Mutations in a nanobody designed against uroporphyrin-III C-methyltransferase

The target is uroporphyrin-III C-methyltransferase from Rhodococcus, possibly a single domain of it: MGPIELVRAYDARGTKKTSPTFLVDRLWPRGIAKADLDCDAWIKEVAPSTQLRTWFGHQADRFPEFRTRYLQELDTNRAAAQPIVEAARNGTVVLLYSAKDLEHNQAVVLREWISNQF

The starting nanobody, numbered sequentially rather than by an antibody scheme, is: QVQLQESGGGLVQPGGSLRLSCAASGDLSDVLFTGWYRQAPGHQRELVAVKFGKGFEVYTESVKGRFTISRDNARKMVYLQMNSLKPEDTAVYYCNAYLLLTIGGEPGTETYWGQGTQVTVSS

Structure prediction before any mutation:
Amino acid sequence: MGPIELVRAYDARGTKKTSPTFLVDRLWPRGIAKADLDCDAWIKEVAPSTQLRTWFGHQADRFPEFRTRYLQELDTNRAAAQPIVEAARNGTVVLLYSAKDLEHNQAVVLREWISNQF
Amino acid sequence: QVQLQESGGGLVQPGGSLRLSCAASGDLSDVLFTGWYRQAPGHQRELVAVKFGKGFEVYTESVKGRFTISRDNARKMVYLQMNSLKPEDTAVYYCNAYLLLTIGGEPGTETYWGQGTQVTVSS
């Protein structure tokens, strides 16, 4: 399994990808044109449910429970993540996300979940 | 707006080969990747192979070295060559196409699926 890199979509805007790259937000990053975000897929089905995302509300103190519930959602929808899992088996993968909090976001949890599939 | 039709499934002995075909119609200009998934009774649909637009491919571990995905853009066809078939490959195989397009000035996604083709590997 290769490294799973987390990159904010806004930091990747206008750059050319060098590894398999997946956008894992439910909503497209505001202000980024389709042509300006070089990704292999926007897999919004792996993002937390709208209900869970709304409950989390970017509140860092809710992150431990958010993590637990999001891992459960991923376990019940494994098929959506399979392209990312198989790409990660073969080398470096980049996950793009838009949240400003670099430590308390869904991409951190998704990376953990993918790593546990090996 | 994209329609997919699989063909080429059937009954084959262990060790045999099949080639699945997926005919696509409609507007394919926004397709980012195409792929094959399968579903056996009592199991979730699982990825078999995906071919991304920049040419890299991913395969589920159990089919690596035996299955090959390919694409003929001129004929709008996606193929899955399946060699050294095993009973555990028995499933309904679905073709898909994943699109990243612009809807009302905003990026959006659409995923289209075929109806499926049965592959049965049995002696």

All structures and binding effects described here are computed predictions, not measurements.

The first mutant carries F52L in CDR2, where the phenylalanine lies against target F22 and D40. It comes out far behind the starting template in the prediction. No reliable binding mode emerges, which suggests that leucine cannot replace the broad aromatic surface beside target F22.

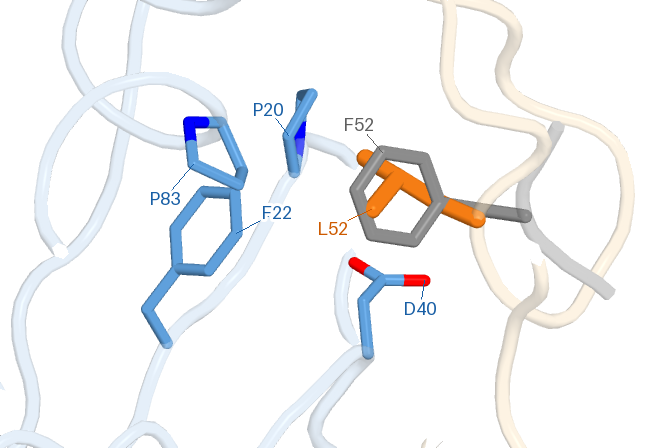
F52L is shown near target F22 and D40, with the old side chain gray, the new one orange and target residues blue. Only one of the repeated predictions is pictured each time, with dashes for its possible hydrogen bonds; only those that persist from model to model count as bonds in the text.

V58Y enlarges a CDR2 residue that rests on E86 and A87 in a target helix. The mutation is predicted to be strongly deleterious. The nanobody cannot be placed with confidence, perhaps because tyrosine is too large for the space against the helix.

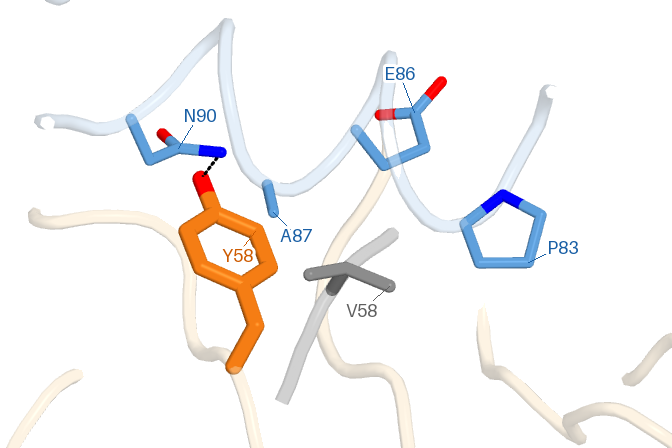
V58Y is shown with target P83, E86, A87 and N90.

In CDR3, L101F replaces a leucine that only grazes target K34. The predicted effect is neutral, and the template stands. The ring is just as peripheral as the leucine, and the hydrogen bond from binder T109 to target K44 disappears without evident cost.

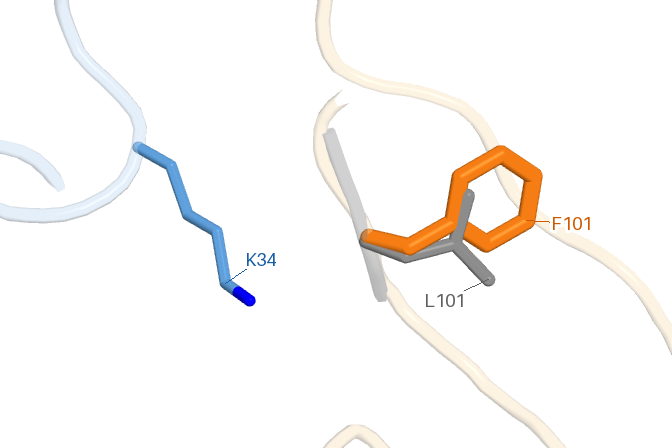
L101F is shown beside target K34.

L100Y/T109N alters CDR3 at two sites. L100 contacts target W28, K34 and W42, with a backbone hydrogen bond to K34, while T109 lies against target W42 and K44 and hydrogen-bonds to the latter. This mutant comes out behind in the prediction. Y100 loses W28 and the backbone bond, and N109 bonds to the W42 backbone instead of K44. Elsewhere, binder F33 gains target I43 and P83, but binder E61 loses its salt bridge to target R89. The nanobody may have shifted, though neither mutation can be singled out.

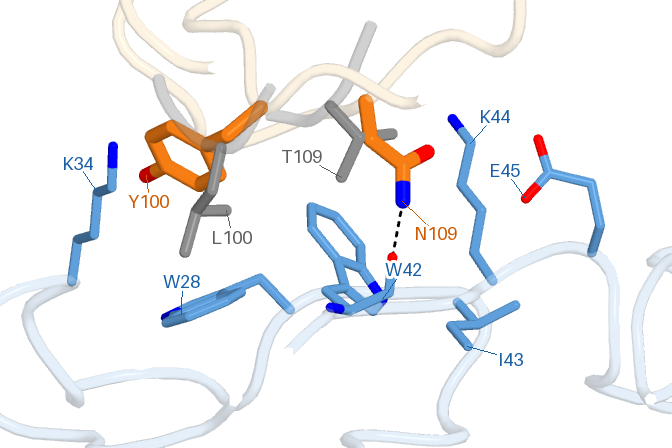
L100Y/T109N is shown with target W28, K34, W42 and K44.

L101W/G108W puts tryptophans at CDR3 positions that merely brush target K34 and W42, respectively. The prediction is essentially unchanged. W101 remains marginal, W108 only skims target W42 and K44, and the bond from binder T109 to K44 is again lost. Added bulk apparently finds little to bury here.

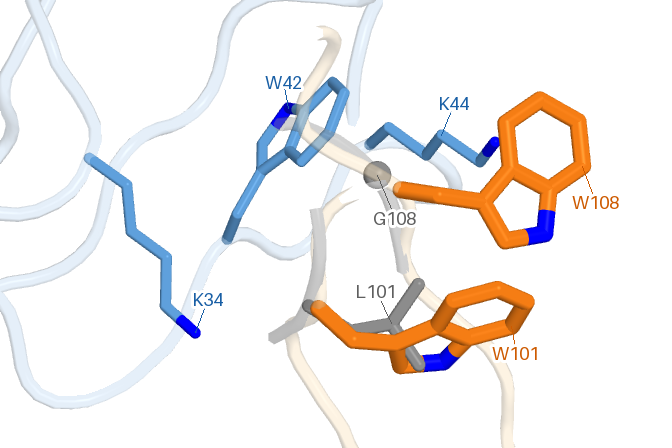
L101W/G108W is shown with target K34, W42 and K44.

Y98W/P107G replaces a CDR3 tyrosine that lies against target W42 and hydrogen-bonds to its backbone, along with a proline that contacts target W28. Together the mutations are predicted to be highly deleterious. The complex has no dependable geometry. Loss of the hydroxyl, crowding by tryptophan or a looser loop could each contribute.

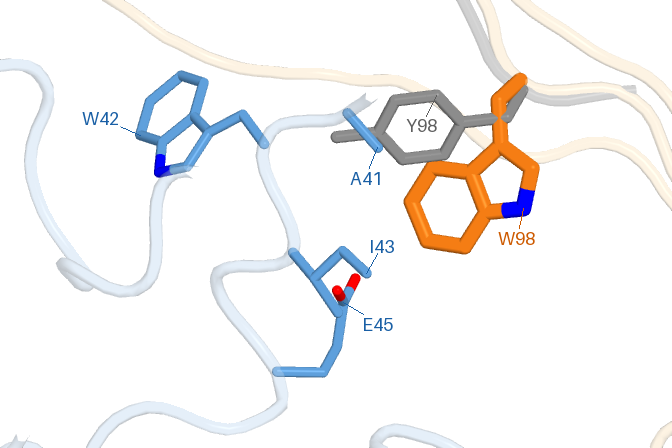
Y98W, with the mutant laid onto the template's pose, is shown near target A41, W42, I43 and E45.

D30W removes the CDR1 aspartate that forms a salt bridge with target K34. The mutant falls far behind in the prediction, with no well-defined placement. Tryptophan cannot pair with the lysine's charge, and its size may add to the problem.

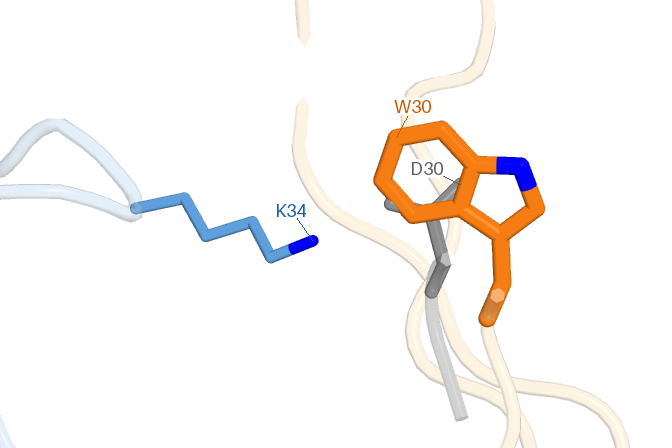
D30W is shown beside target K34.

Y98F deletes only the hydroxyl of the tyrosine that bonds to the backbone of target W42. A strongly deleterious effect is predicted. No trustworthy complex forms even though the ring remains, so the hydrogen bond is probably an anchor. Its loss could also account for Y98W/P107G.

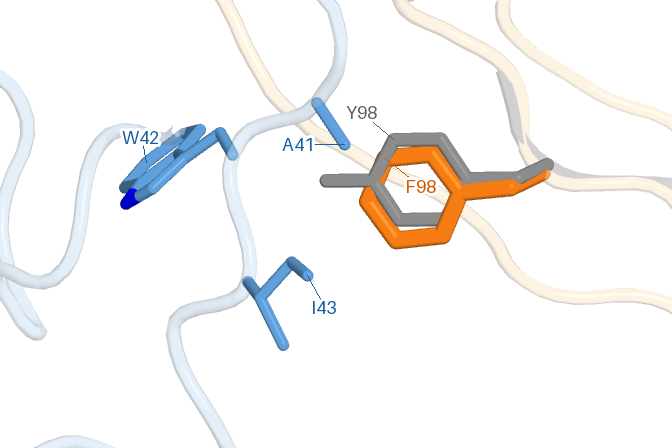
Y98F, with the mutant laid onto the template's pose, is shown near target A41, W42 and I43.

L32M changes a CDR1 leucine that sits against target A41. It comes out far ahead in the prediction and becomes the template. M32 still contacts A41. Binder T102 gains a hydrogen bond to target K34, while those from binder L100 to K34 and binder T109 to target K44 are lost. A flexible, unbranched side chain may let the loops settle better, but the contacts do not clearly explain so large a gain.

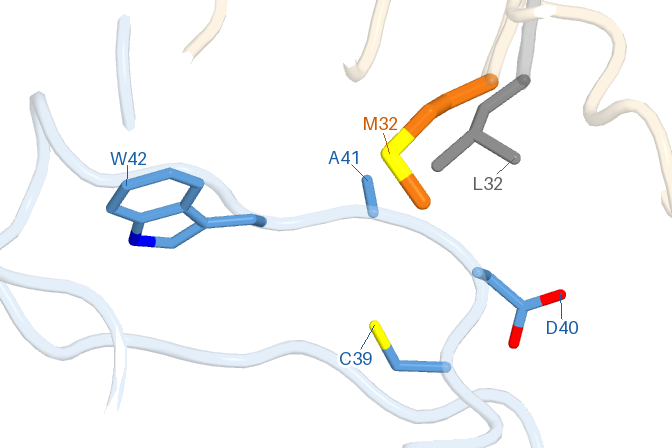
L32M is shown with target C39, D40, A41 and W42.

F33Y adds a hydroxyl to the neighboring CDR1 residue, which also touches target A41. The mutation is predicted to be neutral and is not retained. Y33 keeps that contact, so the hydroxyl seems to add nothing, and the new bond from binder T102 to target K34 proves dispensable.

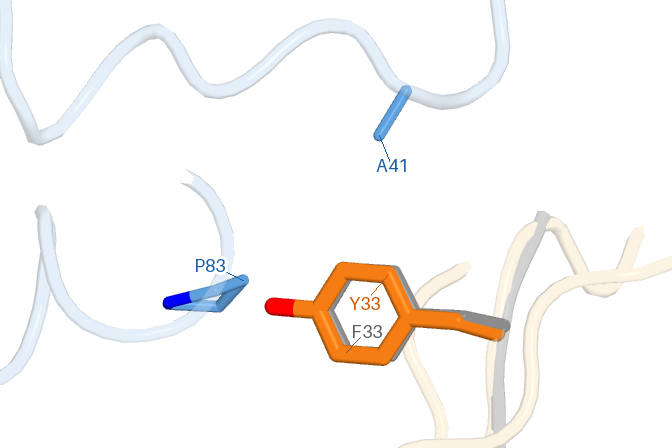
F33Y is shown with target A41 and P83.

L101I/G108D returns to the CDR3 positions at the fringes of target K34 and W42. The pair is predicted to be beneficial, and both mutations enter the template. D108 forms a salt bridge with target K44, I101 has no persistent target contact, and binder L100 loses target W28. The charge pair is the likeliest source of the gain, although neither mutation is tested alone.

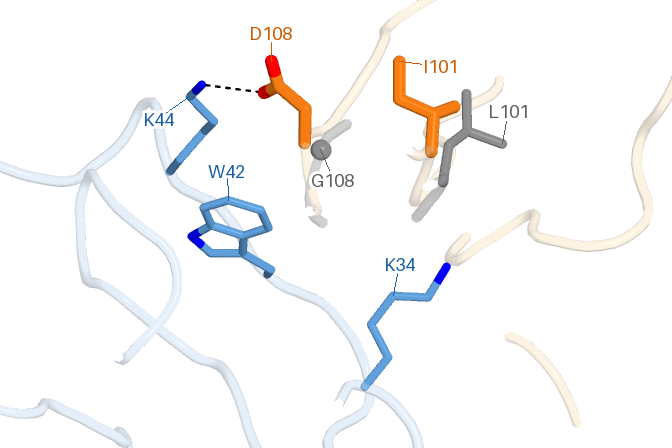
L101I/G108D is shown with target K34, W42 and K44.

V58D/T111D introduces acids at the CDR2 valine against target E86 and A87 and at a CDR3 threonine that just reaches target E45. The prediction puts this mutant far behind. Its placement is unresolved. Each aspartate would lie near a target glutamate, making repulsion plausible at either site. Together with V58Y, this suggests that position 58 prefers a compact, nonpolar residue.

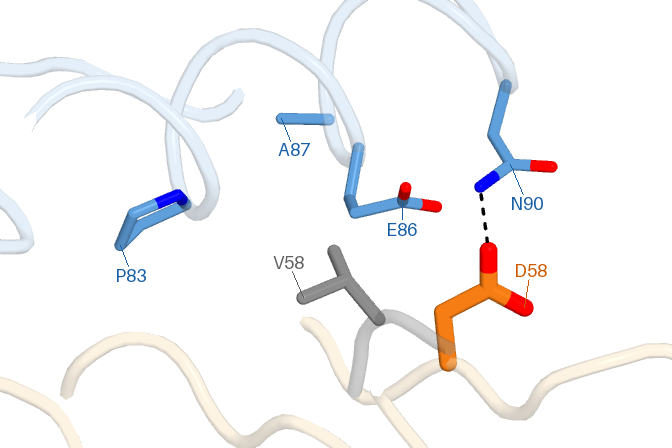
V58D is shown with target P83, E86, A87 and N90.

Y59W/L100M changes a CDR2 tyrosine in glancing contact with target E86 and the CDR3 leucine that now touches target K34 and W42. The mutant comes out level in the prediction, leaving the template as it is. W59 stays peripheral, M100 additionally reaches target W28, and binder F56 trades target D40 for A87. Regaining W28 does not appear to guarantee an advantage.

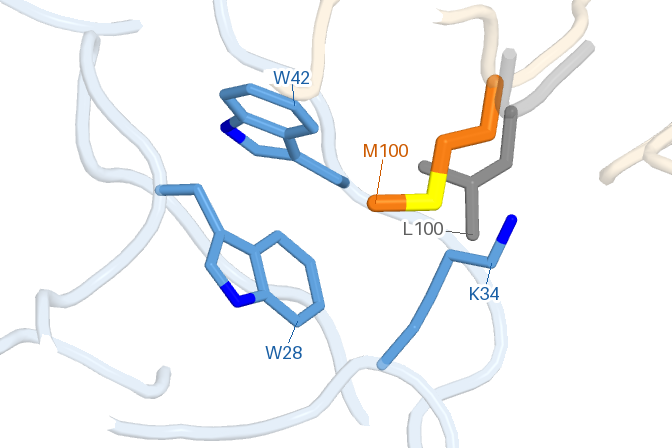
L100M is shown with target W28, K34 and W42.

L100F places an aromatic ring at the same site against target K34 and W42. Predicted to be beneficial, it joins the template. F100 keeps both contacts and adds target W28, while binder P107 gains target W42 and binder Y98 loses target E45. A rigid, nonpolar ring may fit the tryptophans better than leucine or methionine does. Tyrosine's hydroxyl may be unwelcome here, but that mutant also carried T109N on an earlier template.

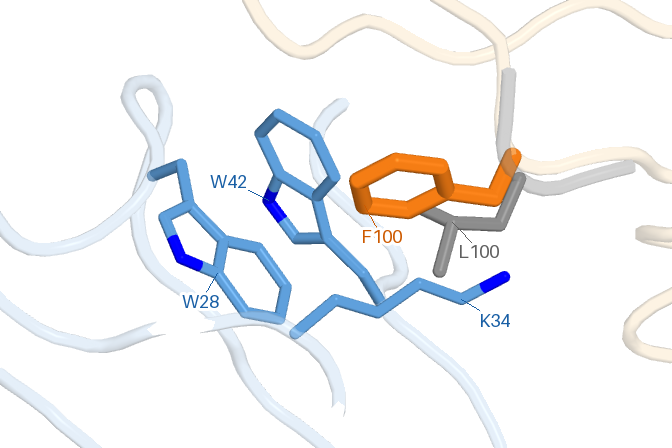
L100F is shown with target W28, K34 and W42.

D108Y/T109P replaces the CDR3 aspartate paired with target K44 and the threonine lying against target W42 and K44. This combination is predicted to be severely deleterious and is discarded. Y108 touches K44 without a salt bridge, P109 keeps the threonine's contacts, and the bridge from binder D30 to target K34 also breaks. The lost charge pairs are a likely cause, and proline may also distort the loop.

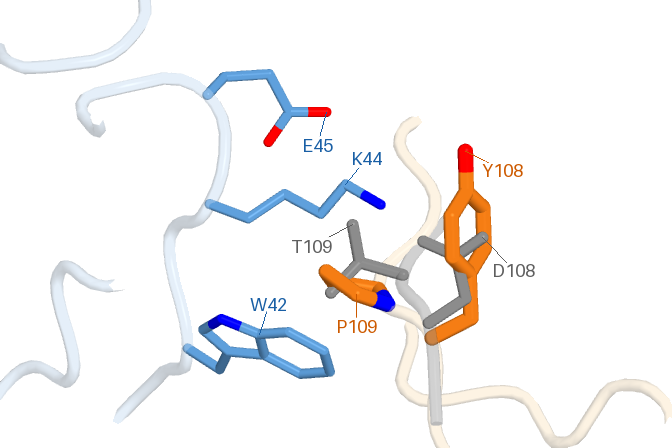
D108Y/T109P is shown with target W42, K44 and E45.

The best design carries L32M/L100F/L101I/G108D and comes out far ahead of the starting nanobody in the prediction, with a confidently modelled interface: QVQLQESGGGLVQPGGSLRLSCAASGDLSDVMFTGWYRQAPGHQRELVAVKFGKGFEVYTESVKGRFTISRDNARKMVYLQMNSLKPEDTAVYYCNAYLFITIGGEPDTETYWGQGTQVTVSS

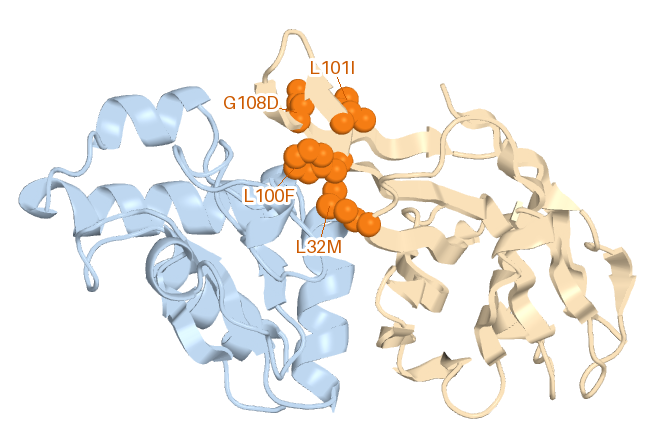
The final complex is shown with the target pale blue, the binder pale orange and the side chains that differ from the start as orange spheres.

The predictions favor a binder that covers the target's A41, W42 and W28 with largely nonpolar side chains. Methionine suits binder position 32 against A41 and W42, and phenylalanine suits position 100 against W28, K34 and W42, supported by P107. Position 98 calls for tyrosine, whose hydroxyl reaches the W42 backbone, whereas position 33 accepts phenylalanine or tyrosine. In CDR2, the preference is for an aromatic residue at 52 beside target F22 and a compact, nonpolar one at 58 against target E86 and A87.

Charge pairing is also favored, with binder D30 facing target K34 and binder D108 facing target K44. Binder K54 and E61 pair with target D38 and R89 in the final model, though neither is tested by mutation. The predictions argue against removing the Y98 hydroxyl, shrinking F52, enlarging V58 or replacing the paired aspartates with aromatics and, less certainly, against placing acids near target E45 and E86. Extra bulk at the peripheral binder positions 59, 101 and 108 brings no predicted benefit.